Side-chain swaps in an antibody Fv against a FeoA-like protein

The target is the ferrous iron transporter FeoA-like domain-containing protein from Bacillota.

Target (residues cited without a prefix): MPKKLTEIPVECPCFVQEVRGEGYLRLFDLGFFRDSRVLPLYECAGGGTRVYRVKDTLIALRDADAARIFVEEGM

Starting Fv (heavy chain H: and light chain L:, each numbered sequentially): VH: QVQLVQSGAEVKKPGASVKVSCKAFGYTFKESFIHWVRQAPGQGLEWVGWIAPKSGRTNYAQKFQGRVTMTRDTSISTAYMELSRLRSDDTAVYYCARQDLLSDYLDIWGQGTMVTVSS VL: DIQMTQSPSSVSASVGDRVTIACRASESIGNDLNWYQQRPGKAPQLLIYAASNLESGVPSRFSGSGSGTDFTLTINSLQPEDFATYYCQQSYKQHGTFGGGTKLEIK

All structures and binding outcomes here are predictions, with no measured affinities behind them.

1. Swapping H: alanine 52 to glycine, L: glutamine 94 to tryptophan and L: glycine 96 to leucine leaves predicted affinity about level with the starting design, which remains the reference. L:Gln94 rests against Met75, whereas the larger tryptophan reaches Pro13 and Arg37 and forms a main-chain hydrogen bond with Met75. H:Gly52 gives up most of its contact with Glu11, and position L:96 makes no lasting contact with either side chain.

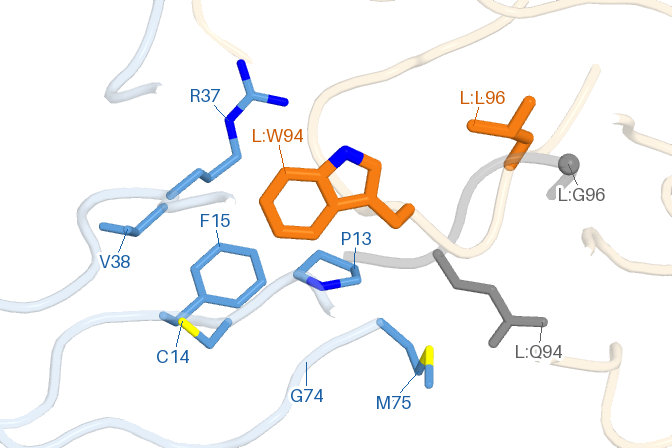
The swaps to L:Trp94 and L:Leu96 are shown with Pro13, Arg37 and Met75, with old side chains gray, new ones orange and target residues blue. Each close-up shows one of several predicted models, with close polar atoms joined by dashes; the text counts only contacts that most of the models share.

2. A variant with only H: alanine 52 to glycine and L: glutamine 94 to tryptophan also ranks alongside the reference. The indole now lies against the nonpolar Pro13, Phe15 and Leu39. As before, the H:Lys54 backbone gains a hydrogen bond to Glu11 while that of H:Leu102 loses one to Arg53, so gains and losses may cancel.

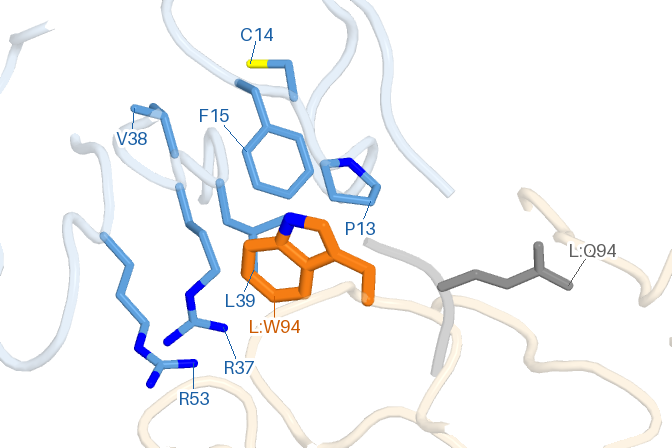
The swap to L:Trp94 is shown with Pro13, Phe15 and Leu39.

3. Predicted affinity decreases sharply with H: alanine 52 to glycine, H: serine 55 to arginine and H: leucine 102 to tyrosine. In the reference, H:Ser55 holds Glu11 through both hydroxyl and backbone, and the H:Leu102 backbone bonds to Arg53. Bulkier side chains may disturb these close-range bonds, but the variant cannot be placed reliably on the target.

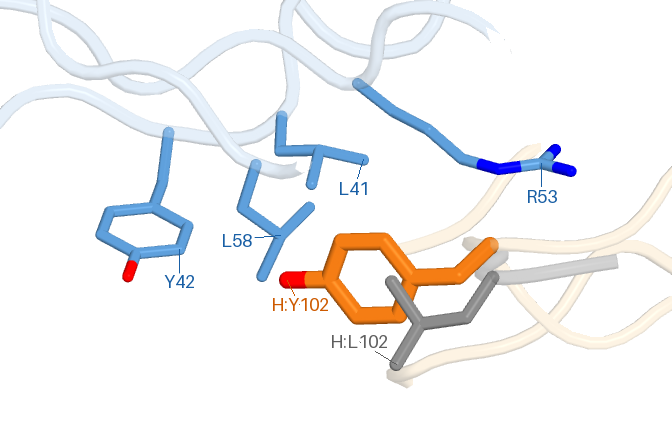
The swap to H:Tyr102 is overlaid on the reference pose beside Leu41, Tyr42, Arg53 and Leu58.

4. The calculation strongly disfavors H: phenylalanine 33 to tyrosine combined with L: asparagine 31 to tyrosine. H:Phe33 originally sits against Leu39, and L:Asn31 hydrogen-bonds to Lys55. Burying a hydroxyl or replacing a small amide with a ring could each be costly, though no dependable model of the complex distinguishes the two.

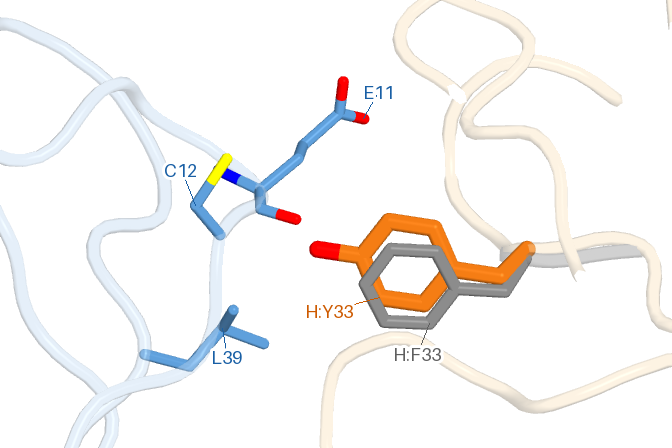
The swap to H:Tyr33 is superimposed on the reference pose with Glu11, Cys12 and Leu39.

5. With H: tryptophan 50 to methionine, H: leucine 101 to tryptophan and L: asparagine 31 to aspartate, the variant ranks lower. H:Trp101 keeps Leu41 and adds Tyr42, but H:Met50 does not reproduce the ring's contact with Pro13. Lys55 loses both its hydrogen bond to L:31 and its salt bridge to L:Asp32, despite the added negative charge. These losses plausibly outweigh the extra packing.

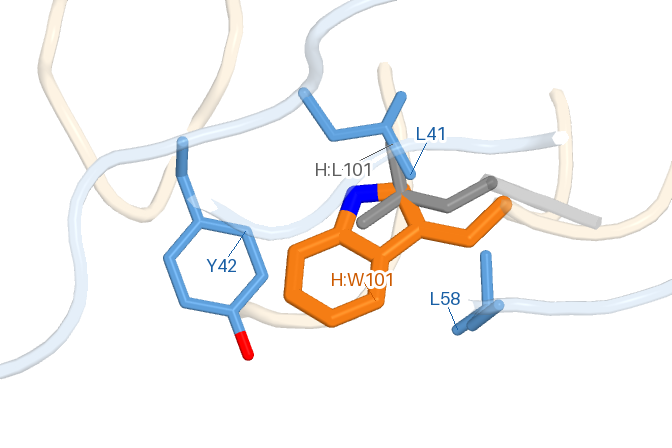
The swap to H:Trp101 appears with Leu41, Tyr42 and Leu58, with the old binder laid onto the new pose.

6. Pairing H: alanine 52 to leucine with H: asparagine 59 to serine puts the variant far behind in the prediction, and no trustworthy binding geometry emerges. Leucine may be too large for the place where alanine meets Glu11, and serine may be too short to reach Met75 as asparagine does.

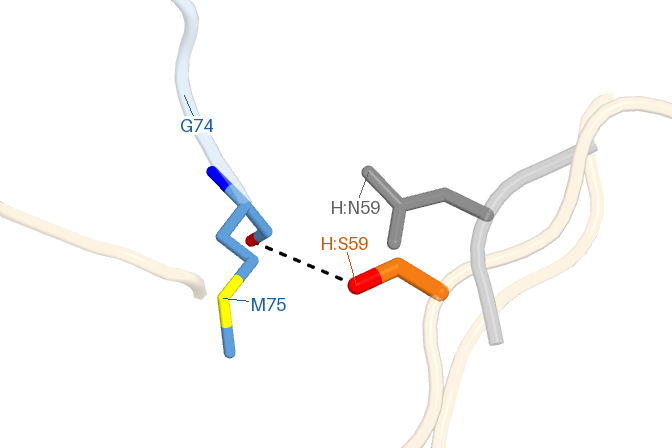
The swap to H:Ser59 is shown with Gly74 and Met75.

7. The combination of H: aspartate 104 to glutamine, L: serine 91 to aspartate and L: glutamine 94 to phenylalanine is disfavored by the calculation. H:Asp104 forms salt bridges with Arg37 and Arg53; neutral glutamine still touches both but cannot pair with their charges. The backbone bonds from L:91 and L:Tyr92 to Arg37 also disappear. L:Phe94 settles against Pro13, Phe15 and Arg37, apparently without making up for the lost polar contacts.

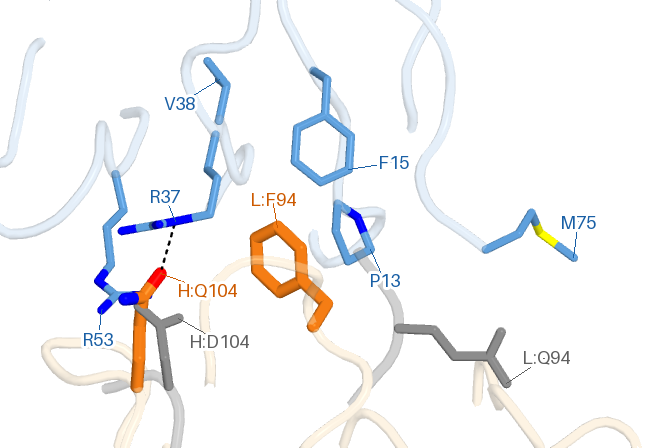
The swaps to L:Phe94 and H:Gln104 appear with Pro13, Phe15, Arg37 and Arg53.

8. Predicted affinity increases with H: lysine 54 to arginine, L: lysine 93 to arginine and L: glutamine 94 to tryptophan, and this variant becomes the reference. Where lysine only grazes Glu11, H:Arg54 lies against it and forms a salt bridge. L:Arg93 keeps Phe15 and adds Met75, while L:Trp94 covers Pro13 and Leu39. Since the tryptophan brings no net gain in variants 1 and 2, the arginines probably contribute, although neither is tested alone.

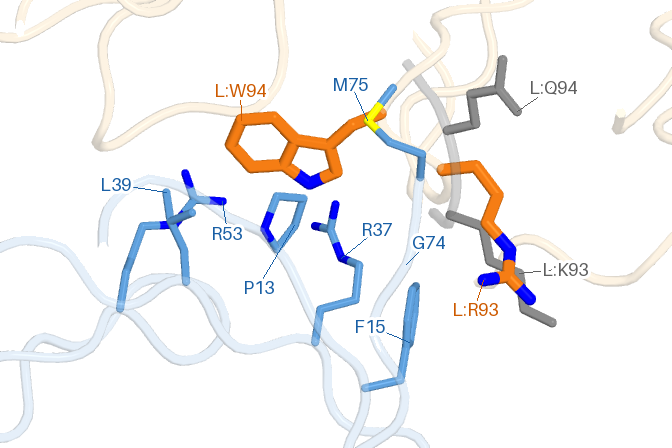
The swaps to L:Trp94 and L:Arg93 appear with Pro13, Phe15, Leu39 and Met75.

9. Adding H: alanine 52 to glycine and L: serine 91 to glutamine gives a variant that ranks higher, and both swaps are carried forward. Each position loses direct contact, with Glu11 and Arg37 respectively, so the benefit may be indirect. H:Arg54 trades its Glu11 salt bridge for a backbone hydrogen bond and reaches Tyr42, and the H:Leu102 backbone regains Arg53. Glycine may let its loop resettle, but its effect cannot be separated from the glutamine's.

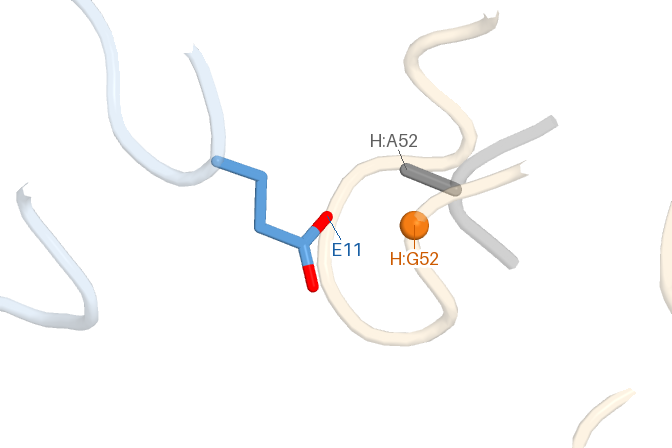
The swap to H:Gly52 is shown beside Glu11.

10. Changing H: leucine 101 to threonine and H: serine 103 to isoleucine makes little difference to the ranking, and the reference stands. Both positions keep their bonds to Arg53, and threonine still meets Leu41. These bonds come from the main chain, which may explain the tolerance for different side chains.

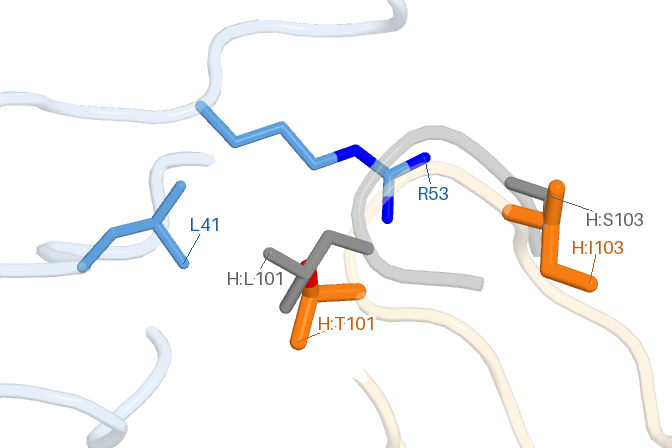
The swaps to H:Thr101 and H:Ile103 appear with Leu41 and Arg53.

11. The variant carrying H: proline 53 to alanine and H: arginine 57 to isoleucine ranks much lower. The long H:Arg57 side chain lies along Pro9 and Cys12, whereas the shorter, branched isoleucine only skims that target loop. Position H:53 has little contact either way, although removing proline could loosen the binder's own loop.

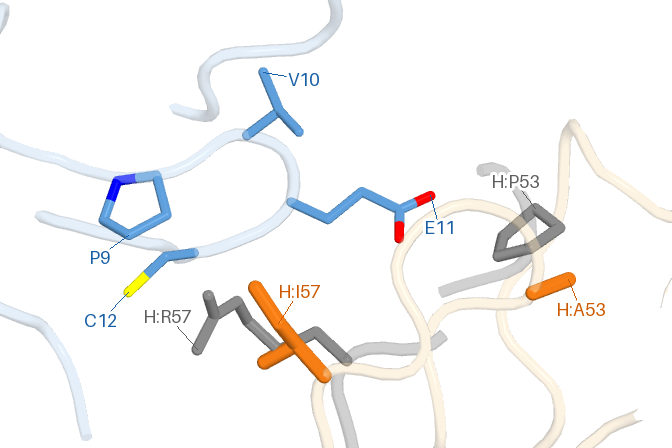
The swaps to H:Ile57 and H:Ala53 appear with Pro9, Val10, Glu11 and Cys12.

12. A large decrease in predicted affinity follows H: glycine 52 to lysine with L: tyrosine 92 to isoleucine. The lysine forms a salt bridge with Glu11, but the binder shifts, and H:Arg54 loses Tyr42 and its backbone bond to Glu11. Isoleucine gives up the tyrosine's packing against Phe15 and Arg37. Further new salt bridges, from H:Arg54 to Glu11 and H:Arg57 to Glu73, seem unable to offset the altered fit.

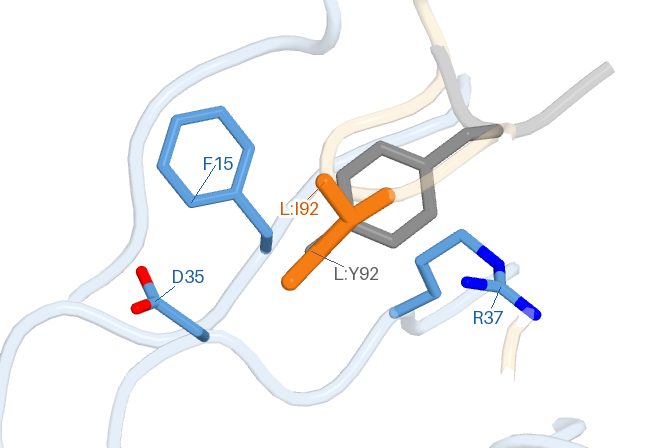
The swap to L:Ile92 is shown with Phe15, Asp35 and Arg37.

13. Together, H: leucine 101 to threonine, H: serine 103 to threonine and L: glycine 96 to leucine come out ahead in the prediction and define the new reference. Local contacts do not explain this: the threonines preserve the existing ones, and L:Leu96 has no stable target partner. Elsewhere, L:Arg93 gains a salt bridge to Glu72, the L:Gln91 backbone bonds to Arg37, and H:Trp50 moves from Pro13 to Met75. Comparison with variant 10 points to H:Thr103, L:Leu96 or both, perhaps through loop positioning.

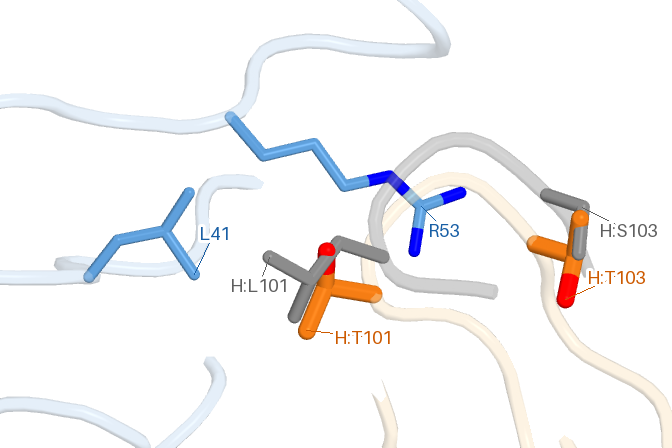
The swaps to H:Thr101 and H:Thr103 appear with Leu41 and Arg53.

14. Predicted affinity decreases on swapping H: lysine 30 to threonine and L: histidine 95 to asparagine. Position H:30 has no persistent contact before or after, and asparagine retains Met75. The cost may lie with the neighbors, as L:Arg93 loses its bonds to Glu72 and the Glu73 backbone, and L:Trp94 loses its main-chain bond with Gly74.

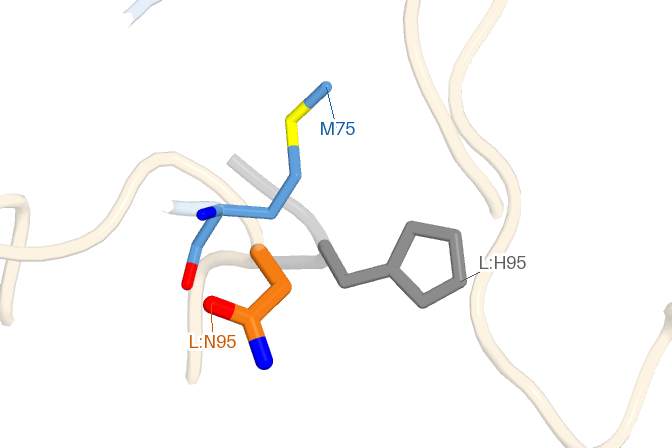
The swap to L:Asn95 is shown beside Met75.

15. Combining H: glycine 52 to aspartate, H: leucine 102 to arginine and H: aspartate 104 to threonine is heavily disfavored by the calculation. With no credible pose, any explanation rests on the reference. There, the swaps would put an acid near Glu11, place a positive charge where leucine meets Arg53 and Leu58, and remove the carboxylate that pairs with Arg37 and Arg53.

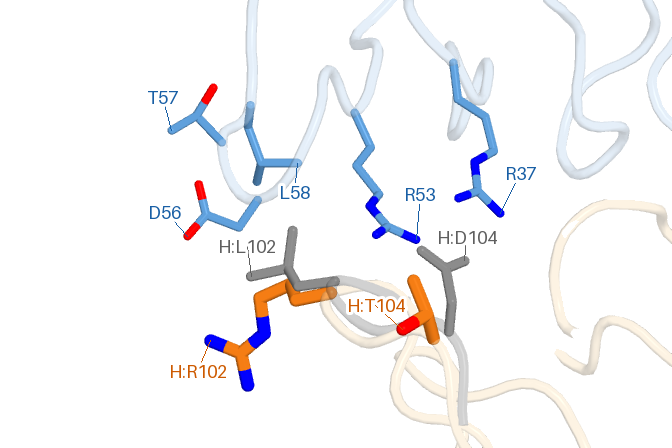
The swaps to H:Arg102 and H:Thr104 are overlaid on the reference pose with Arg37, Arg53 and Leu58.

16. The variant with H: proline 53 to leucine and L: histidine 95 to asparagine roughly ties with the reference and is not retained. The H:Leu53 backbone gains a hydrogen bond to Glu11, while H:Arg54 stops packing there and both L:Asn95 and L:Arg93 draw back from Met75. The new bond may balance those losses.

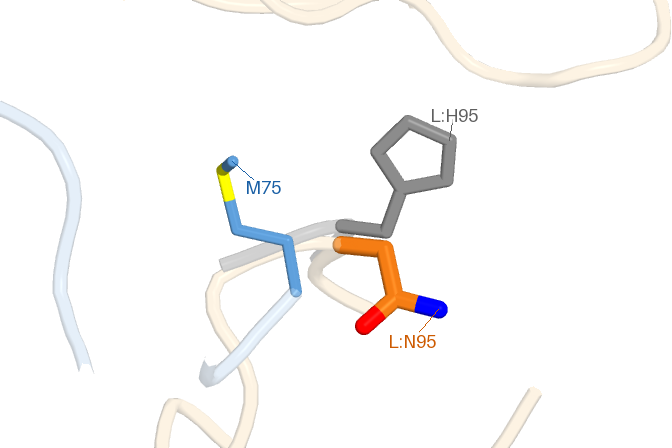
The swap to L:Asn95 is drawn with Met75.

Variant 13 is the best design overall and ranks far higher than the start. It carries H:Gly52, H:Arg54, H:Thr101, H:Thr103, L:Gln91, L:Arg93, L:Trp94 and L:Leu96.

Final Fv: VH: QVQLVQSGAEVKKPGASVKVSCKAFGYTFKESFIHWVRQAPGQGLEWVGWIGPRSGRTNYAQKFQGRVTMTRDTSISTAYMELSRLRSDDTAVYYCARQDTLTDYLDIWGQGTMVTVSS VL: DIQMTQSPSSVSASVGDRVTIACRASESIGNDLNWYQQRPGKAPQLLIYAASNLESGVPSRFSGSGSGTDFTLTINSLQPEDFATYYCQQQYRWHLTFGGGTKLEIK

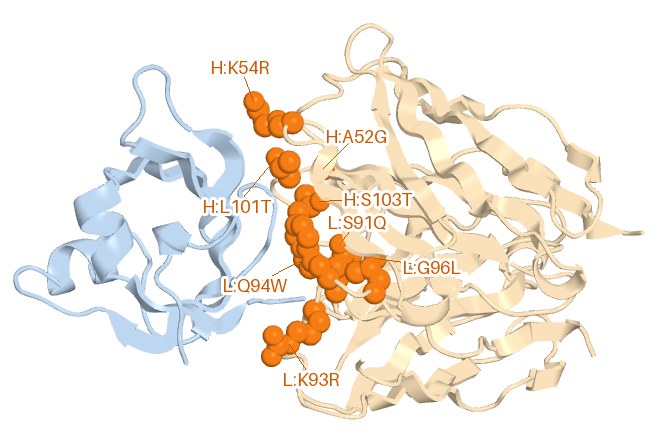
The final complex is shown with the target pale blue, the binder pale orange and side chains that differ from the start as orange spheres.

The predictions favor a binder that meets the target's central arginines with acids: H:Asp104 for Arg37 and Arg53, and L:Asp32 for Arg37. The backbone of H:101 to H:103 also holds Arg53, with threonines accepted on either side of the nonpolar H:Leu102. Aromatic rings at H:33, H:50, L:92 and L:94 cover Pro13, Phe15, Leu39 and Met75, while L:Arg93 and L:His95 engage the target's C-terminal residues. Along the loop from Pro9 to Cys12, the preferred arrangement is a very small residue at H:52, serine at H:55 and arginines at H:54 and H:57.

The calculation disfavors variants that enlarge H:52 beyond alanine, neutralize H:104, shorten H:Arg57 or remove the rings at H:50 or L:92, even when new contacts appear. Each of these swaps is tested only alongside others, so its individual cost remains an inference.